# Nanobody substitutions against a Streptomyces immunity 53 family protein

A tryptophan on a strand of the target, an immunity 53 family protein from Streptomyces, lay within reach of all three binding loops (CDRs) of the starting nanobody. Every structure described here, and every verdict on whether binding rose, fell or held, came from computation rather than measurement.

Target sequence: MISNLKVLQQWYTAACDGDWEHSYGIRIETTDNPGWILSVDLARTTLCGRTCETEDQSADGSWISVKSDGIEFVAACDAGSLDRAIGCFNEFAASEPE

Starting nanobody: QGQLVESGGGLVQPGGSLRLSCADAGDTSYTVFMAWYRQAPGKERELVARIMSRGSIYYADFVKGRFTISRDNAKSTLYLQMNSLKPEDTAMYYCARLSLSEANKTLYFYWGQGTRVTVSA

The predicted pose of the binder on its target:
């Protein structure tokens, strides 16, 4: 089974075309709540225009909020859920366009 | 950072009730969640309850059904109804909002100034 991080790296590698990576990218940041933000620029990628909005909270108090406006994918989550946030992006990126 | 204003704290006997309010003025950001936190003297700040933007609610274990978080979107106000109060509930109670600023493409965590709740015989 391939890890979420490896899949994210593969997506990033495919997005790099000699131009995109000079203005756009992926950001992973901590928050003081505490938690994480995963941000991925979608402009000029195959995901441009693809939207989503989901959220979840687990019984143990973990939470995740995922949103794409078609230009940027953002996943915010509690401190223990970074791998899940990366998985959410990977799933979003793997979805079939209709 | 003074966009959140708490009120409703006070002195109450054990078993009593209080309703905290948090007025949320001038919000130009997308909200991820709103929450109540508390901090007792000499203790770290801890989550009491959290309501996500789509309405999902979480309560800390110590609440045990005694508190109810709610939001009135028409009044831009967050509430915490606190019943069956115990001396252990004595703390400064803070309203918080986690928001996405699309101008900066950043998440910001905003805090109110807090309202004090004292539960003593």
């Amino acid at each position: 089974m391939i890890s979420n991080l490896k899949v994210l790296q593969q997506w990033y590698t495919a997005a790099c075309d000699g131009d995109w990576e000079h203005s756009y990218g992926i950001r992973i940041e901590t928050t003081d709540n505490p938690g994480w933000i995963l941000s991925v620029d979608l402009a000029r990628t195959t995901l441009c225009g693809r939207t989503c909005e989901t959220e979840d909270q687990s019984a143990d108090g973990s939470w995740i909020s995922v949103k794409s406006d078609g230009i940027e994918f953002v996943a915010a989550c509690d401190a223990g859920s970074l791998d899940r946030a990366i998985g959410c992006f990977n799933e979003f990126a793997a979805s079939e366009p209709e | 950072q003074g966009q959140l204003v708490e009120s409703g704290g006070g002195l109450v006997q054990p078993g009593g009730s209080l309703r905290l309010s948090c007025a949320d003025a001038g919000d130009t950001s997308y909200t991820v969640f709103m929450a109540w936190y508390r901090q007792a003297p000499g203790k770290e700040r801890e989550l009491v309850a959290r309501i996500m933007s789509r309405g999902s609610i979480y309560y800390a274990d110590f609440v045990k059904g005694r508190f109810t978080i709610s939001r009135d979107n028409a009044k831009s106000t967050l509430y915490l109804q606190m019943n069956s109060l115990k001396p252990e509930d004595t703390a400064m109670y803070y309203c918080a909002r986690l928001s996405l600023s699309e101008a900066n493409k950043t998440l910001y965590f905003y805090w109110g100034q807090g309202t004090r709740v004292t539960v003593s015989a």

Residues are numbered sequentially along each chain, without an antibody numbering scheme. The target's tryptophan, Trp63, touched binder residues Val32, Phe33, Arg50, Met52 and Leu98. Beside it, CDR2 met the target strand bearing Glu55 and Gln57, while CDR3 reached target Thr31, Asn33, Ile37 and Glu72. Each trial was built on the running best, initially this design, and compared with it.

## Trial 1: Arg54Gly

Glycine replaced binder Arg54 in CDR2, which lay against target Glu55 and hydrogen-bonded to it through the backbone. Predicted affinity was about the same, and the substitution was not kept.

Gly54 retained the backbone bond but lost the packing, and binder Arg50 gained a backbone hydrogen bond to target Gln57. The arginine side chain at position 54 had apparently offered little net benefit.

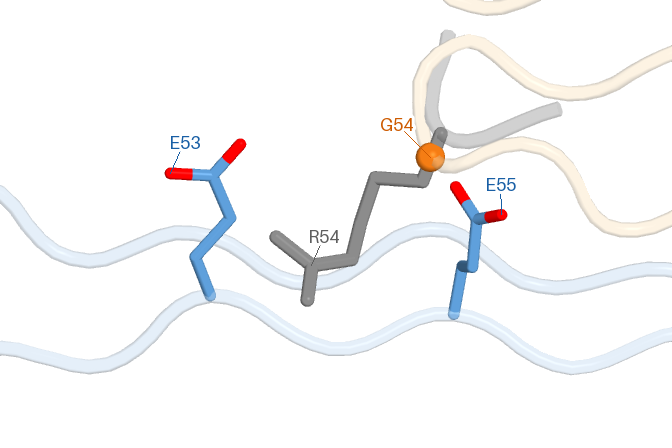
Arg54Gly near target Glu53 and Glu55, with the old side chain in gray, the new residue in orange and target residues in blue. The close-ups each come from a single predicted structure, whose polar contacts are dashed; the text follows the consensus of the predictions, so the two can differ.

## Trial 2: Met52Phe and Phe109Tyr

Phenylalanine replaced binder Met52, which sat among target Glu55, Gln57 and Trp63, and tyrosine replaced Phe109 in CDR3, which touched target Asn33. The modelled interaction got weaker, and the pair was dropped.

The variant could not be placed reliably on the target, so this trial alone could not show which substitution was responsible.

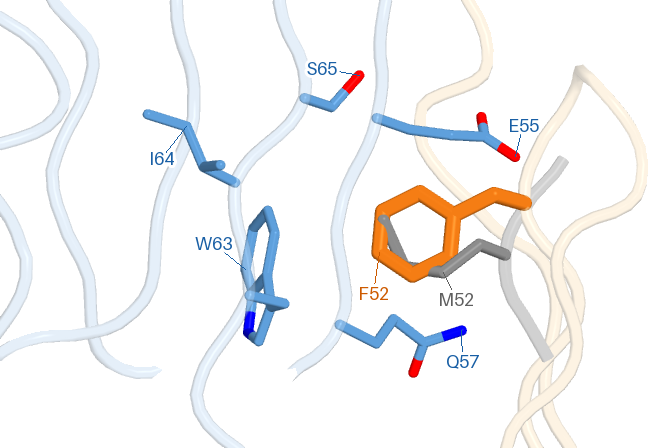
Met52Phe with target Glu55, Gln57, Trp63 and Ser65.

## Trial 3: Met52Phe

Binder Met52, the CDR2 contact with target Glu55, Gln57 and Trp63, became phenylalanine on its own. Predicted affinity decreased, so methionine stayed.

No dependable pose emerged, but this substitution was enough to cause a loss without Phe109Tyr. Flexible methionine may have fitted between these target side chains in a way that a rigid ring could not.

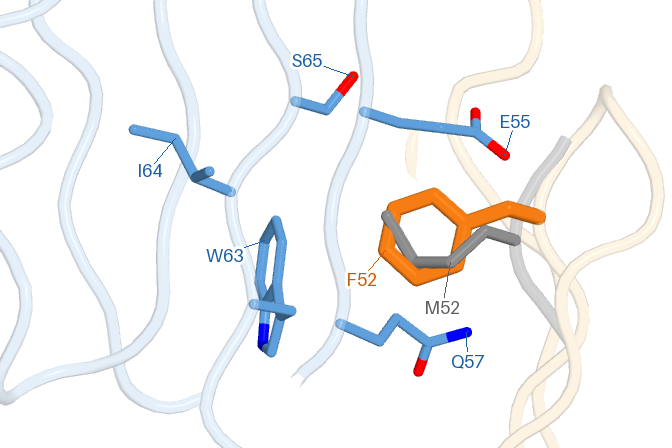
Met52Phe alone, with target Glu55, Gln57, Trp63 and Ser65.

## Trial 4: Arg50Tyr and Leu98Val

Binder Arg50 in CDR2 became tyrosine, and Leu98 in CDR3 became valine. Both original residues rested against target Trp63, and the arginine also hydrogen-bonded to target Gln57 and the backbone of target Gly61. The pair was predicted to destabilize the complex greatly and was discarded.

The binding geometry was uncertain. Tyrosine probably could not reproduce arginine's hydrogen bonds, and valine may have fallen short of the tryptophan, but the effects were not separated.

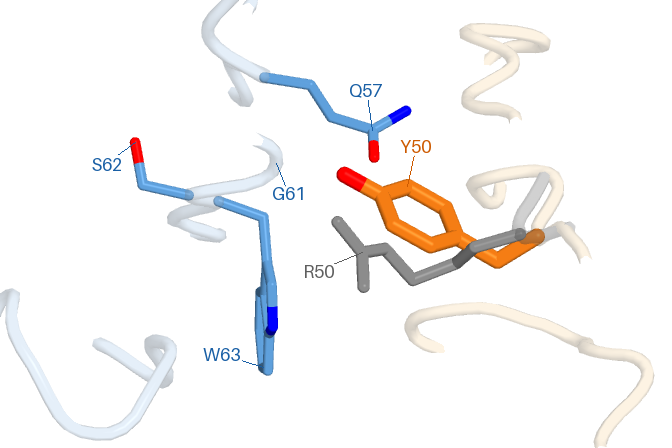
Arg50Tyr laid onto the earlier design's pose, with target Gln57, Gly61 and Trp63.

## Trial 5: Arg54Asn and Tyr58Gln

Amide side chains replaced binder Arg54, which contacted target Glu55, and binder Tyr58, which leaned on target Gly61. This CDR2 variant was inferior by the score and was not retained.

Its contacts could not be assigned with confidence. Since position 54 had tolerated glycine, suspicion fell on the loss of the tyrosine ring, a shape suited to lying over exposed backbone. A penalty from asparagine remained possible.

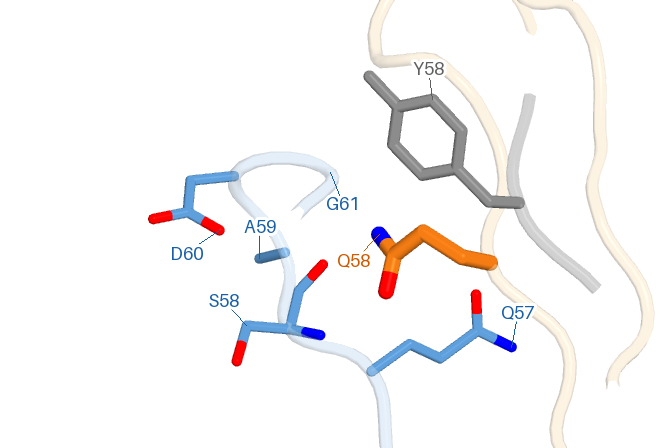
Tyr58Gln beside the target segment from Gln57 to Gly61.

## Trial 6: Arg50Thr

Threonine took the place of binder Arg50, which linked target Gln57, Gly61 and Trp63. Predicted affinity decreased, leaving the running best unchanged.

The model gave no trustworthy arrangement. Threonine can form hydrogen bonds, but it was probably too short to reach arginine's partners.

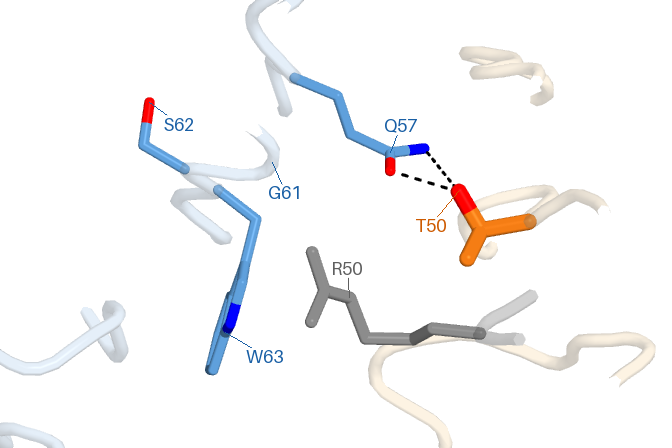
Arg50Thr with target Gln57, Gly61 and Trp63.

## Trial 7: Arg50Met

Binder Arg50, with its hydrogen bonds to target Gln57 and Gly61 and its contact with target Trp63, was next exchanged for methionine. The modelled interaction weakened, and arginine was kept.

This pose was also unresolved. Methionine offers length without arginine's hydrogen-bond donors, so together with the threonine result it suggested that the position needed both reach and a polar tip.

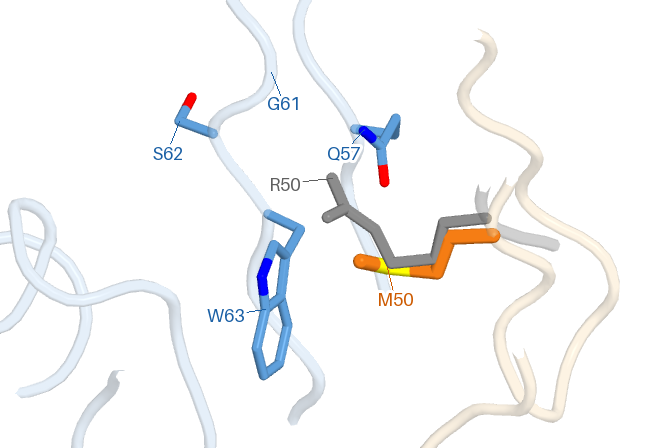
Arg50Met with target Gln57, Gly61 and Trp63.

## Trial 8: Ile57Phe and Leu98Ile

Phenylalanine replaced binder Ile57, a CDR2 residue that only grazed target Gln57, and isoleucine replaced binder Leu98 against target Trp63. Together they were predicted to destabilize the complex, and neither was carried forward.

There was no reliable structure to inspect. Branching closer to the backbone at position 98 may have spoiled the fit to the tryptophan, as valine might have done, but both were tested alongside another substitution.

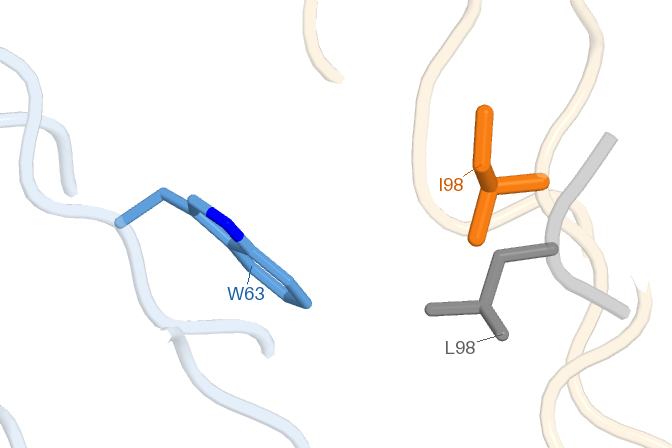
Leu98Ile beside target Trp63.

## Trial 9: Arg54Leu

Leucine was substituted for binder Arg54, whose packing and backbone hydrogen bond both involved target Glu55. Predicted affinity increased greatly, and this variant became the running best.

Leu54 preserved the backbone bond and lay across target Glu53, Thr54 and Glu55. Binder Tyr30 gained a hydrogen bond to target Glu53, and binder Arg50 a backbone bond to target Gln57. Even an acidic strand exposes nonpolar carbon atoms, and leucine probably covered these better than arginine did. The neutral glycine result suggested that the gain required more than removing arginine.

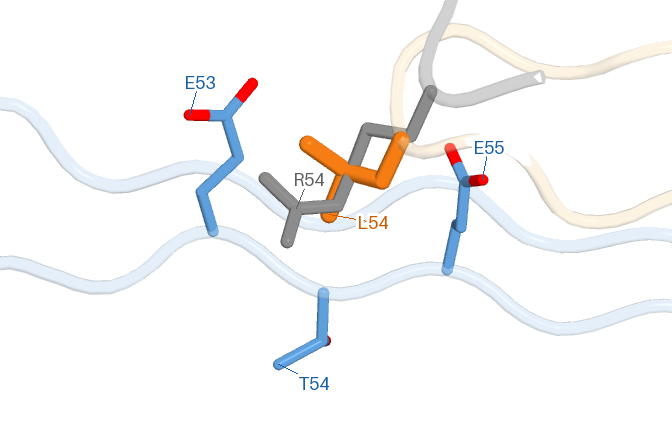
Arg54Leu with target Glu53, Thr54 and Glu55.

## Trial 10: Ala103Asp

Aspartate replaced binder Ala103, a CDR3 residue with no persistent target contact. The variant was superior by the score and became the running best, with Leu54 retained.

Asp103 made no lasting contact either, but neighboring binder Asn104 now hydrogen-bonded to target Glu72 and touched target Val74. The bonds just gained by binder Tyr30 and Arg50 disappeared, as did Tyr30's packing against target Lys67. Aspartate may have acted indirectly, by favoring a different loop shape.

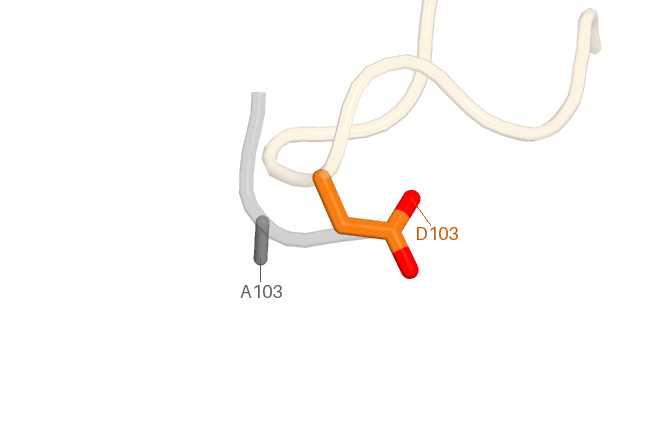
Ala103Asp, with no target residue close enough to be drawn.

## Trial 11: Thr106Ser

Binder Thr106 in CDR3, which brushed target Ile37, was trimmed to serine. The modelled interaction was essentially unchanged, and the running best stood.

Serine made the same marginal contact, suggesting that threonine's methyl group contributed little.

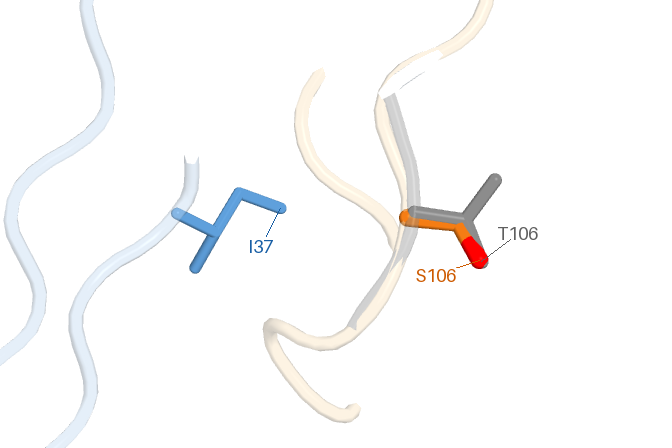
Thr106Ser near target Ile37.

## Trial 12: Arg50Ser and Leu54Ile

Serine replaced binder Arg50 beside target Gln57, Gly61 and Trp63, while isoleucine replaced binder Leu54 along target Glu53 to Glu55. A large decrease in predicted affinity followed, and both were rejected.

The variant's placement was uncertain. A loss from serine would fit the earlier results at position 50, so the trial could not establish whether isoleucine could stand in for leucine.

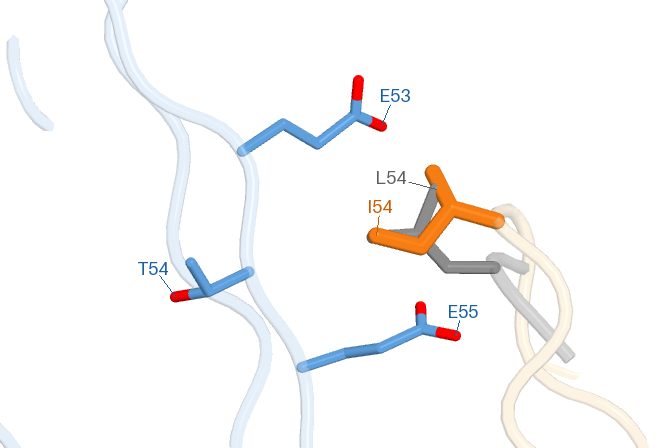
Leu54Ile with target Glu53, Thr54 and Glu55.

## Trial 13: Ile57His

Histidine replaced binder Ile57, at the fringe of target Gln57. The variant was about level by the score and was not adopted.

His57 remained just as peripheral. Binder Tyr30 regained its contacts with target Glu53 and Lys67, and binder Asn104 hydrogen-bonded to that lysine. These additions brought no net predicted benefit, so extra contacts alone were a poor guide.

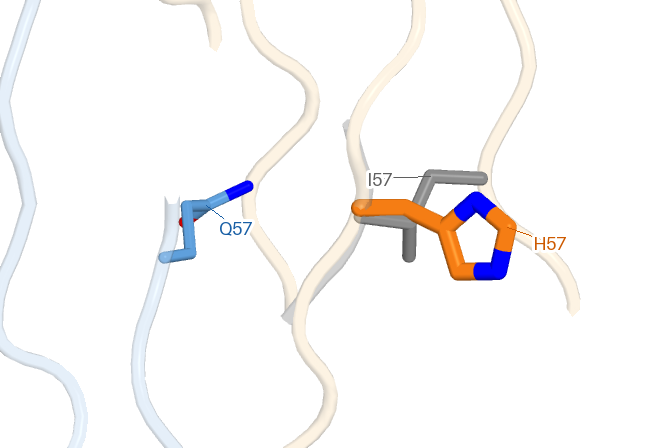
Ile57His near target Gln57.

## Trial 14: Phe109Ile

Binder Phe109, whose ring rested on target Asn33, became isoleucine. Predicted affinity held roughly steady, and phenylalanine stayed in the running best.

Ile109 had no consistent target contact, while binder Arg50 recovered its backbone bond to target Gln57. The ring's contribution was probably either small or offset by that bond.

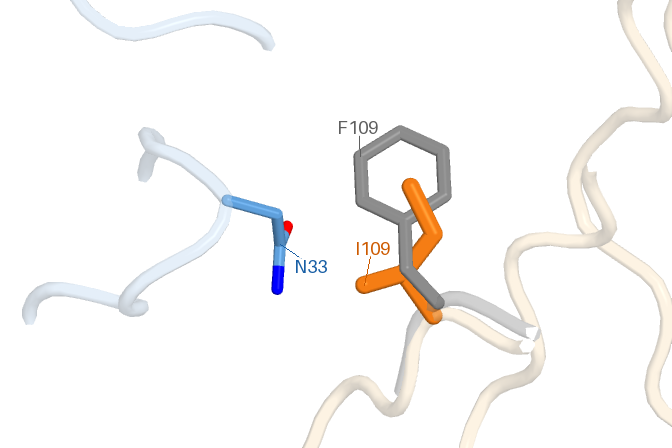
Phe109Ile near target Asn33.

## Trial 15: Tyr30Arg and Lys105Arg

Arginine replaced both binder Tyr30 in CDR1 and Lys105 in CDR3. In the running best, the tyrosine only skimmed target Lys67, and the lysine lightly touched target Glu29 and Ile37. The pair was predicted to stabilize the complex, and both were carried forward.

Arg30 had no steady partner. Arg105 formed a salt bridge with target Glu29 and lay against both it and target Arg27, despite the latter's like charge. Binder Leu100 gained packing with target Val74, and binder Asn104 with target Glu72. The salt bridge, aided by arginine's broad charged tip, was the most plausible source of the gain, although neither substitution was tested alone.

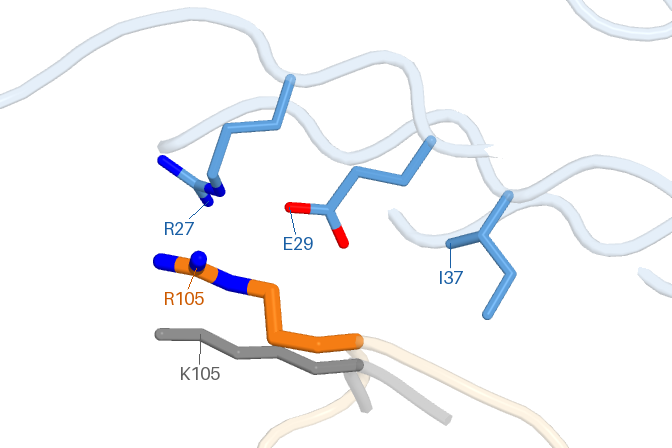
Lys105Arg with target Arg27, Glu29 and Ile37.

## Trial 16: Leu54Asn and Leu98Ser

Polar residues replaced binder Leu54, which covered target Glu53 to Glu55, and binder Leu98, which by then touched target Asn33 as well as Trp63. The modelled interaction got much weaker, so both leucines stayed.

Asn54 kept its contacts with target Glu55 and added a hydrogen bond to that residue's backbone, but no longer covered Glu53 or Thr54. Ser98 hydrogen-bonded to target Asn33 and left Trp63, which binder Leu107 now touched. CDR2 also rearranged: Arg50 and Ser53 gained hydrogen bonds, Gly55 and Ser56 lost backbone bonds to target Glu55, and Met52 parted from target Ser65. The new polar contacts apparently could not repay these losses, though each substitution's share was unknown.

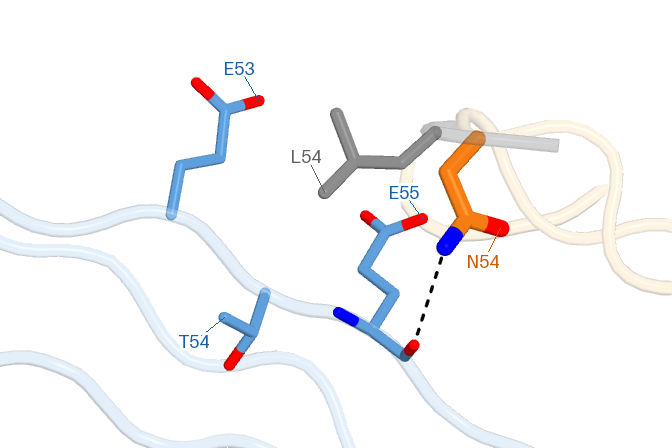
Leu54Asn with target Glu53, Thr54 and Glu55.

## Trial 17: Ser56Tyr

Tyrosine replaced binder Ser56 in CDR2. The serine sat against target Glu55, made backbone hydrogen bonds to it and to target Gln57, and bonded to Gln57 through its hydroxyl. Predicted affinity decreased sharply, and serine was retained.

Tyr56 kept only the Glu55 packing and the backbone bond to Gln57. Binder Met52 lost contact with target Ser65, and binder Tyr58 with target Gln57. The bulky ring probably disturbed the close fit between CDR2 and the target strand.

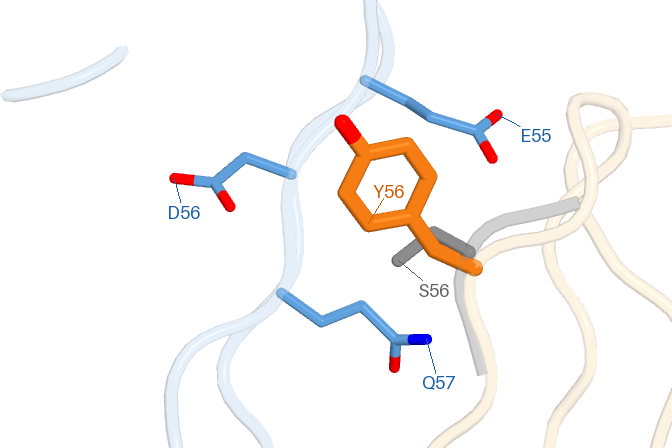
Ser56Tyr with target Glu55, Asp56 and Gln57.

## The design with Tyr30Arg, Arg54Leu, Ala103Asp and Lys105Arg

The overall best was the variant from trial 15. It was far superior to the start by the score, and its interface was predicted with confidence.

Final nanobody: QGQLVESGGGLVQPGGSLRLSCADAGDTSRTVFMAWYRQAPGKERELVARIMSLGSIYYADFVKGRFTISRDNAKSTLYLQMNSLKPEDTAMYYCARLSLSEDNRTLYFYWGQGTRVTVSA

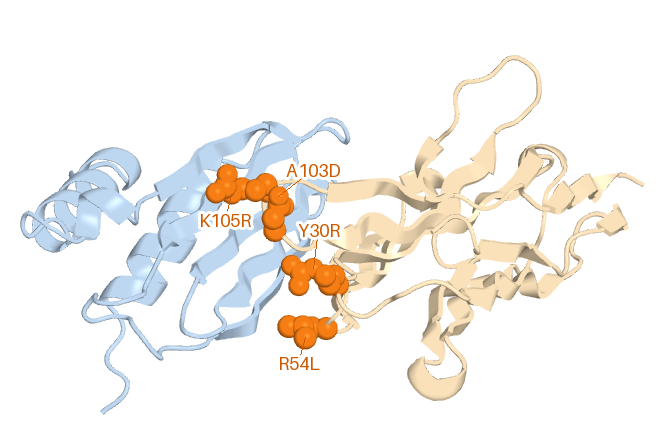
The whole final complex, with the target in pale blue, the binder in pale orange and side chains that differ from the start as orange spheres.

The predictions favored a binder that surrounded target Trp63 and held CDR2 close to the strand from target Glu53 to Gln57. On the binder, that meant a long, hydrogen-bonding arginine at 50, flexible methionine at 52, nonpolar leucine at 54 and small, polar serine at 56. Leu98 and Tyr58 also appeared worth keeping, on the evidence of paired substitutions only, while Val32 and Phe33 touched the tryptophan but were never varied.

In CDR3, the predictions favored aspartate at 103, probably for an indirect effect, and arginine at 105 facing target Glu29, tested only together with binder Arg30. Binder positions 57, 106 and 109 each tolerated a substitution without benefit. The changes to avoid, by these predictions, were replacing Arg50, putting aromatic rings at 52 or 56, and exchanging the leucines at 54 and 98 together for polar side chains.